The target is a PqqD family protein.

Target sequence: MTKGKGREIIWLLAEKFRTNPEFIYREIAGEFVLIPSGETARQFNGLASLNKTGVFLWKLLEQERTLKELSIAFAEEYELTEEQSLEDVTAFLELALTRKLIIRS

Starting minibinder: SRAIERALLELLAGIQIFPPPAPDADDPAERGEGLAGMSVDDLDDPRVRRRFERMARIAEEVYPEEYREALRAARR

All structures and outcomes here reflect how a prediction model saw the interface; none was measured in a laboratory.

The first round introduced P21E and D24G into the binder, and predicted affinity stayed about level. In their shared loop, P21 had rested on target L95, while D24 had no regular partner. The variant could not be placed reliably, so its contacts were unknown, and the starting design was kept.

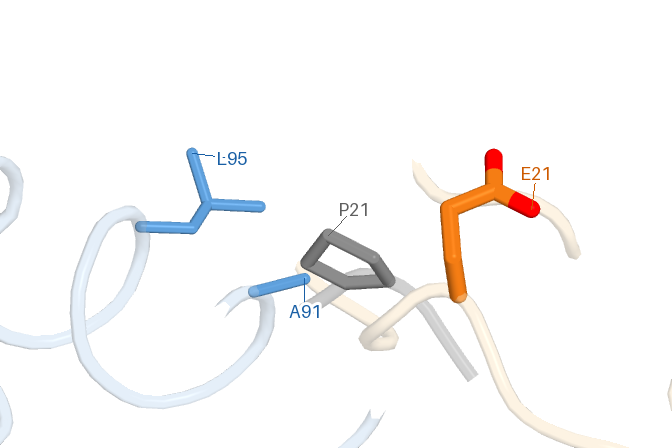
P21E near target A91 and L95, with the old side chain gray, the new one orange and target residues blue. The close-ups each come from a single predicted structure, whose polar contacts are dashed; the description keeps to bonds found in a majority of the models.

Next came I15M, Q16P and P23A, all in loops, which roughly matched the start in silico. I15 had grazed target L47, Q16 had formed a backbone hydrogen bond with it, and P23 had leaned on target F74 and D88. The new binding geometry was uncertain, and nothing was carried forward.

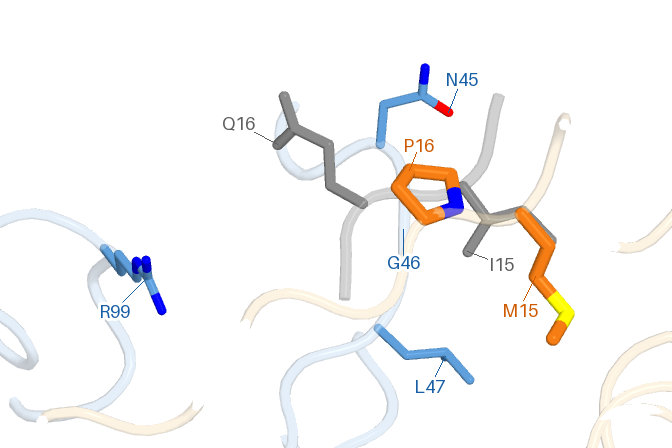
Q16P and I15M beside target N45, G46, L47 and R99.

Round three combined I17V, P23A and D41E, with little change in predicted affinity. In the binder's strand, I17 had packed against target L47, which the shorter valine only brushed. A23 gave up the proline's contacts, and position 41, in the second helix, had none before or after. The lost packing seemed dispensable, but the start remained the best design so far.

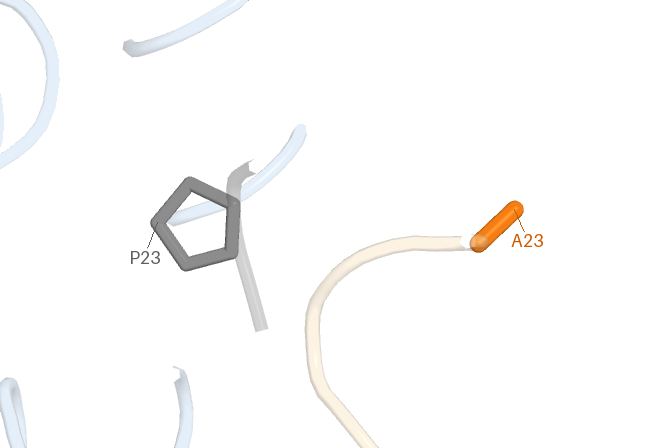
P23A, with the old binder laid onto the new pose and no target residue close enough to draw.

With I17V, E61R and Y63P, the fourth round underperformed in silico. Previously, I17 had touched target L47, E61 in the third helix had lain against target I28, and loop residue Y63 had skimmed target G46 and L47. No dependable pose emerged. Since I17V had just been tolerated, suspicion fell on the charge reversal or the proline.

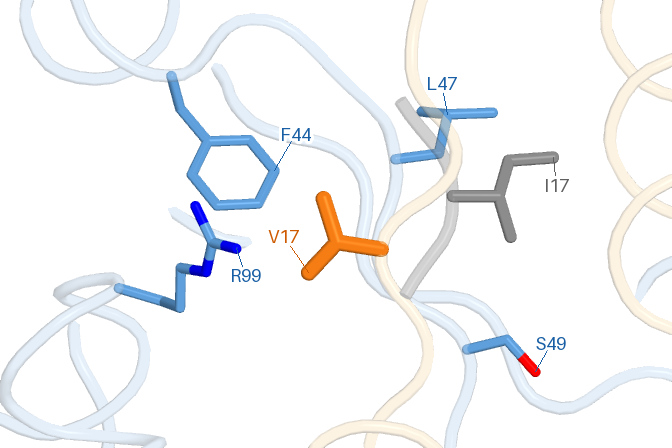
I17V among target F44, L47, S49 and R99.

F18M and D24E left predicted affinity essentially unchanged in round five. Like phenylalanine, the flexible methionine met target A48 and R99, but it traded L101 for F44 and added a backbone bond with L47 to the one with S49. E24 only grazed target N51 and T53. Binder position 18 apparently accepted a nonaromatic hydrophobic residue, though neither mutation was kept.

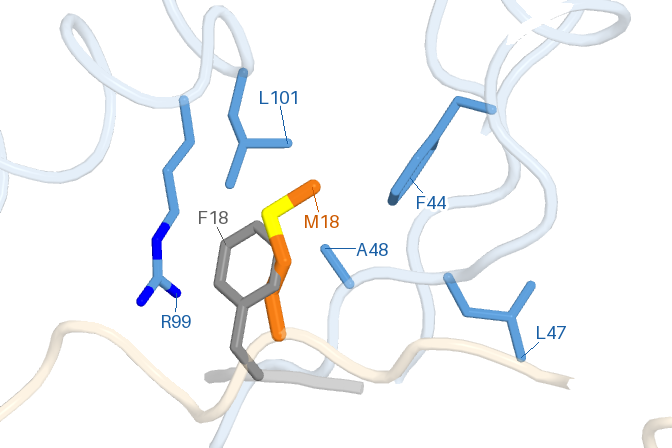
F18M with target F44, L47, A48, R99 and L101.

Round six brought Q16P, P19R and P20I, and predicted affinity increased. P16 kept the backbone bond to target L47 and added packing on N45 and G46. Where P19 had hardly reached target S49, R19 hydrogen-bonded to it and formed a salt bridge with target E31. Just past the strand, P20 had rested on target L50; I20 also reached F92, L95, R99 and L101 and bonded to the S49 backbone.

Unlike proline, isoleucine has a backbone NH to donate, and its branched side chain suits a largely hydrophobic patch. That may have helped, but the pose shifted and no mutation was tested alone. All three entered the best design so far.

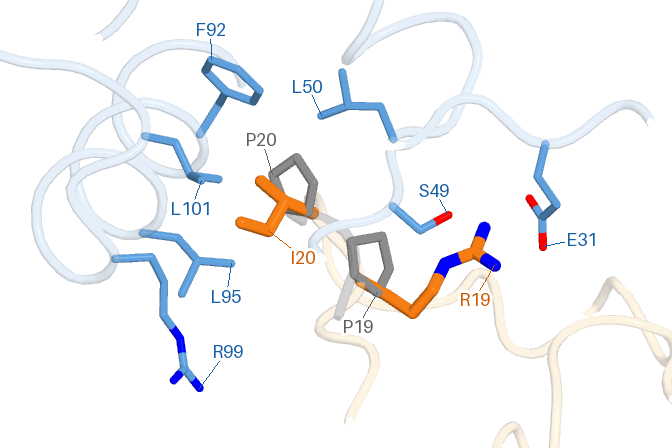
P20I and P19R with target E31, S49, L50, F92, L95, R99 and L101.

The seventh round, F18Y, P21N and P28A, performed on a par with that design in silico. Y18 retained packing on target F44 and R99 and added a hydrogen bond to the N45 backbone. N21 bonded to the backbone of target N51 but lost the proline's contact with F92, while binder position 28 stayed unengaged. The extra hydrogen bonds brought no net gain, perhaps because they replaced bonds to water, and the mutations were dropped.

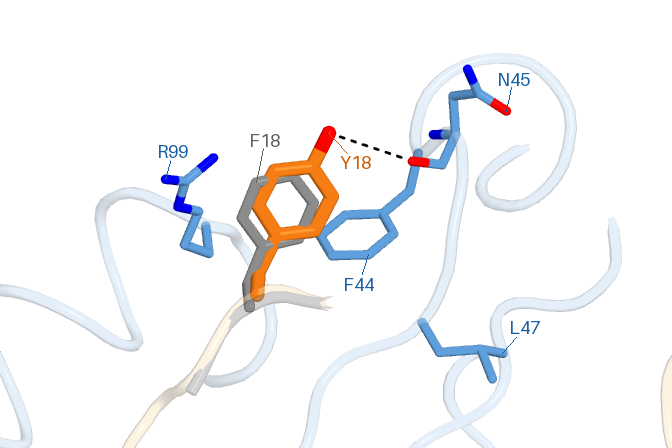
F18Y beside target F44, N45, L47 and R99.

In round eight, R19N, P28A and E33L outperformed the best design so far in silico. N19 kept the hydrogen bond to target S49 but gave up the salt bridge. The binder's loop residue E33 had sat near the like charge of target E31, whereas L33 packed against E31 and S49. A28 made no lasting contact. Relief of repulsion plausibly outweighed the lost ion pair, and all three mutations were carried forward.

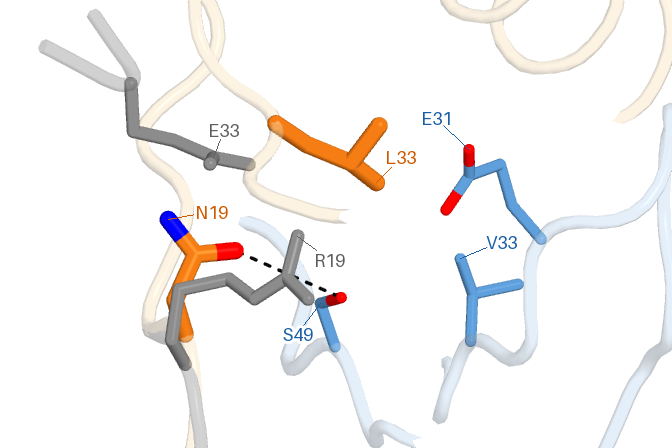
R19N and E33L near target E31, V33 and S49.

N19L, A22F and R57Y followed in round nine, and predicted affinity decreased sharply. N19 had hydrogen-bonded to target S49, A22 had lightly touched target N51 and T53, and R57 in the third helix had rested on target A29. Leucine's side chain cannot hydrogen-bond, and the aromatic rings may have been too bulky, but without a trustworthy pose the cause stayed open.

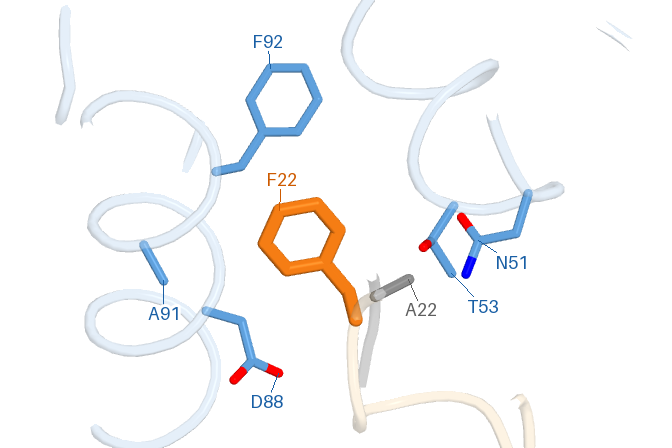
A22F with target N51, T53, D88, A91 and F92.

Round ten made the binder mutations R31Y, R54M and E61L, which underperformed by a wide margin in silico. R54 had packed on target A29 and E31 and formed a salt bridge with the latter, which binder R31 also grazed. E61 had touched target I28. The new arrangement was unresolved, though removing two positive charges near an acidic residue could have been costly.

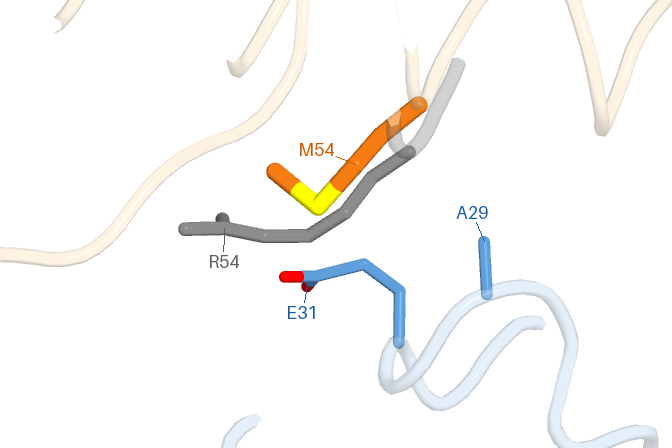
R54M beside target A29 and E31.

L9F and A22T increased predicted affinity in round eleven. Position 9, in the first helix, had no stable target contact with either side chain. Where A22 had skimmed target N51 and T53, T22 hydrogen-bonded to the first and packed on the second, although binder P23 lost target F74. The small polar threonine offered the more direct explanation, but an indirect effect of F9 remained possible. Both were retained.

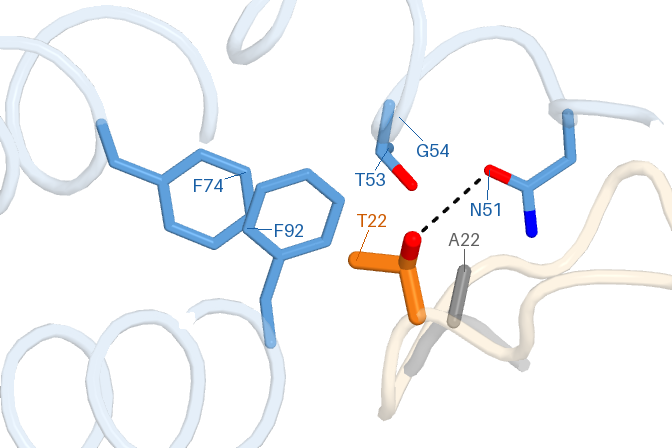
A22T among target N51, T53, G54, F74 and F92.

Round twelve tried I15V, D24N and A25H, and predicted affinity decreased. V15 lost the isoleucine's packing on target L47, and binder I20 lost its packing on target S49. However, N24 removed a negative charge near target D88, and H25, reaching further than alanine, bonded to D88 and packed on target F74, Y78 and L80. The losses flanking the strand may have mattered more than these gains.

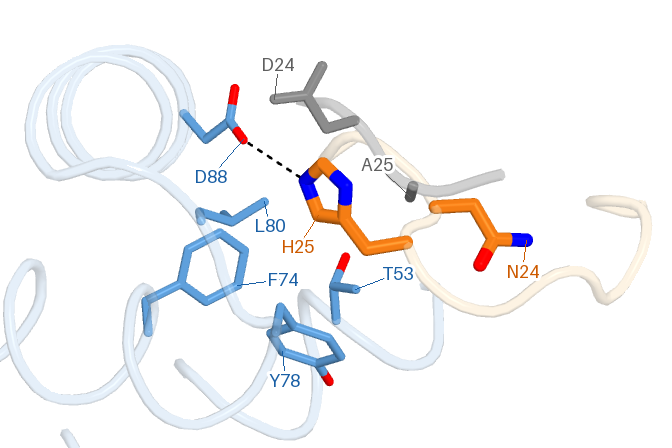
A25H and D24N with target T53, F74, Y78, L80 and D88, the old binder laid onto the new pose.

The thirteenth round, I17V, E61R and V62P, underperformed heavily in silico. The original residues had packed on target L47, I28 and I35, respectively; their replacements could not be located with confidence. Proline may have disturbed the third helix, although E61R, shared with round four, was also suspect.

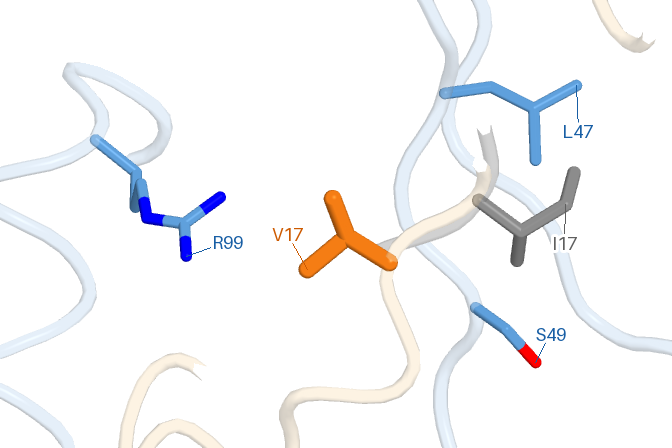
I17V near target L47, S49 and R99.

In round fourteen, P23D, A25V and I58L produced a large decrease in predicted affinity. D23 still touched target D88 but now set one carboxylate against another, and V25 had no consistent partner. In the third helix, L58 kept target I28 while exchanging E31 for L47. Binder I20 and D26 gained contacts, but F18 lost target A48, L95 and L101. Because alanine had been tolerated at position 23, repulsion and the reduced F18 packing seemed likelier causes than the loss of proline itself.

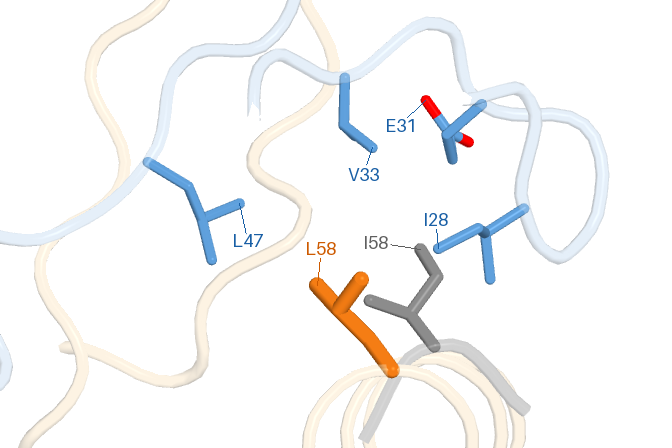
I58L with target I28, E31, V33 and L47.

I17V and R57E made no appreciable difference to predicted affinity in round fifteen. Valine again loosened the contact with target L47, while E57 lay against target A29 as arginine had, suggesting that this contact did not depend on charge. Neither mutation was adopted.

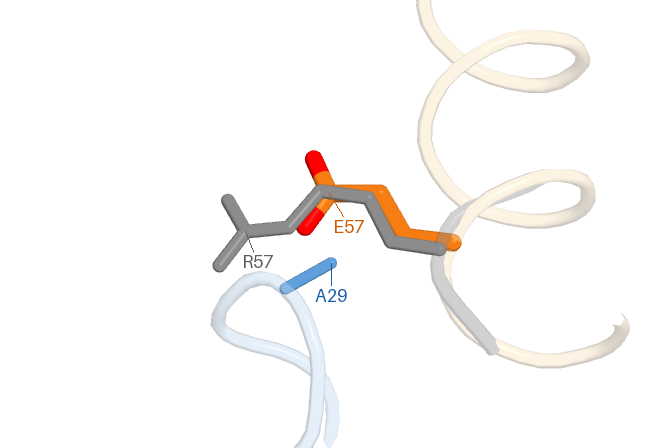
R57E beside target A29.

With F18Y, T22A and D27G, round sixteen underperformed in silico. Y18 again met target F44 and bonded to the N45 backbone, but lost A48, L95 and L101. A22 lacked threonine's hydroxyl, though its backbone bonded to target N51 and T53, and G27 gave up the aspartate's contact with target K52. Binder I15 and I20 also shed some packing. Tyrosine had been tolerated earlier, so the loop mutations may have contributed, but their effects could not be separated.

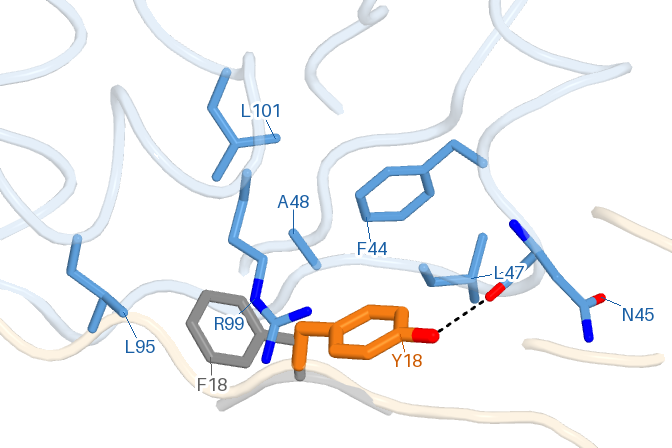
F18Y among target F44, N45, L47, A48, L95, R99 and L101.

The best design overall came from round eleven and far outperformed the start in silico. It differed from the start by L9F, Q16P, P19N, P20I, A22T, P28A and E33L, and its interface was predicted with confidence.

Final sequence: SRAIERALFELLAGIPIFNIPTPDADDAAERGLGLAGMSVDDLDDPRVRRRFERMARIAEEVYPEEYREALRAARR

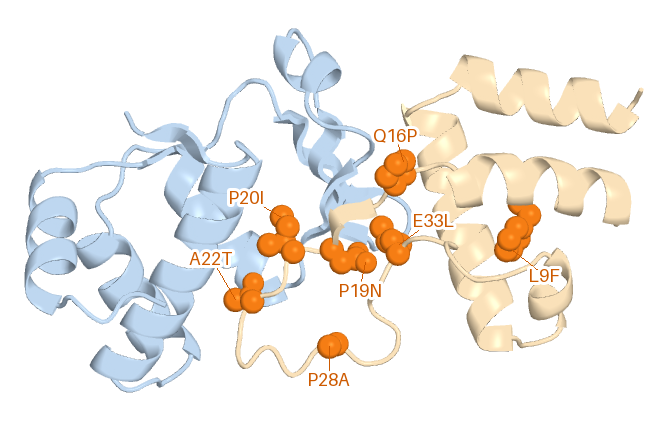
The whole final complex, with the target pale blue, the binder pale orange and side chains that differ from the start as orange spheres.

The predictions favored a binder that paired its backbone at positions 16, 18 and 20 with target L47 and S49. Hydrophobic side chains at 18 and 20 covered the neighboring patch of target A48, L50, F92, L95 and L101, while I15 and I17 lay on target L47, with valine tolerated at 17. Compact hydrogen-bonding residues appeared to suit positions 19 and 22, facing target S49 and N51. Near target E31, the favored arrangement was an uncharged leucine at 33 and an arginine at 54, with binder I58, E61 and V62 extending the helical contact over target I28 and I35.

The predictions disfavored combinations that put an acid at 23 beside target D88, removed the arginines near target E31, paired E61R with proline at 62 or 63, or placed bulky hydrophobic residues at 19, 22 and 57. New peripheral contacts did not rescue variants that shed packing around the strand. Since every round changed several residues, each preference for a single position remains an inference.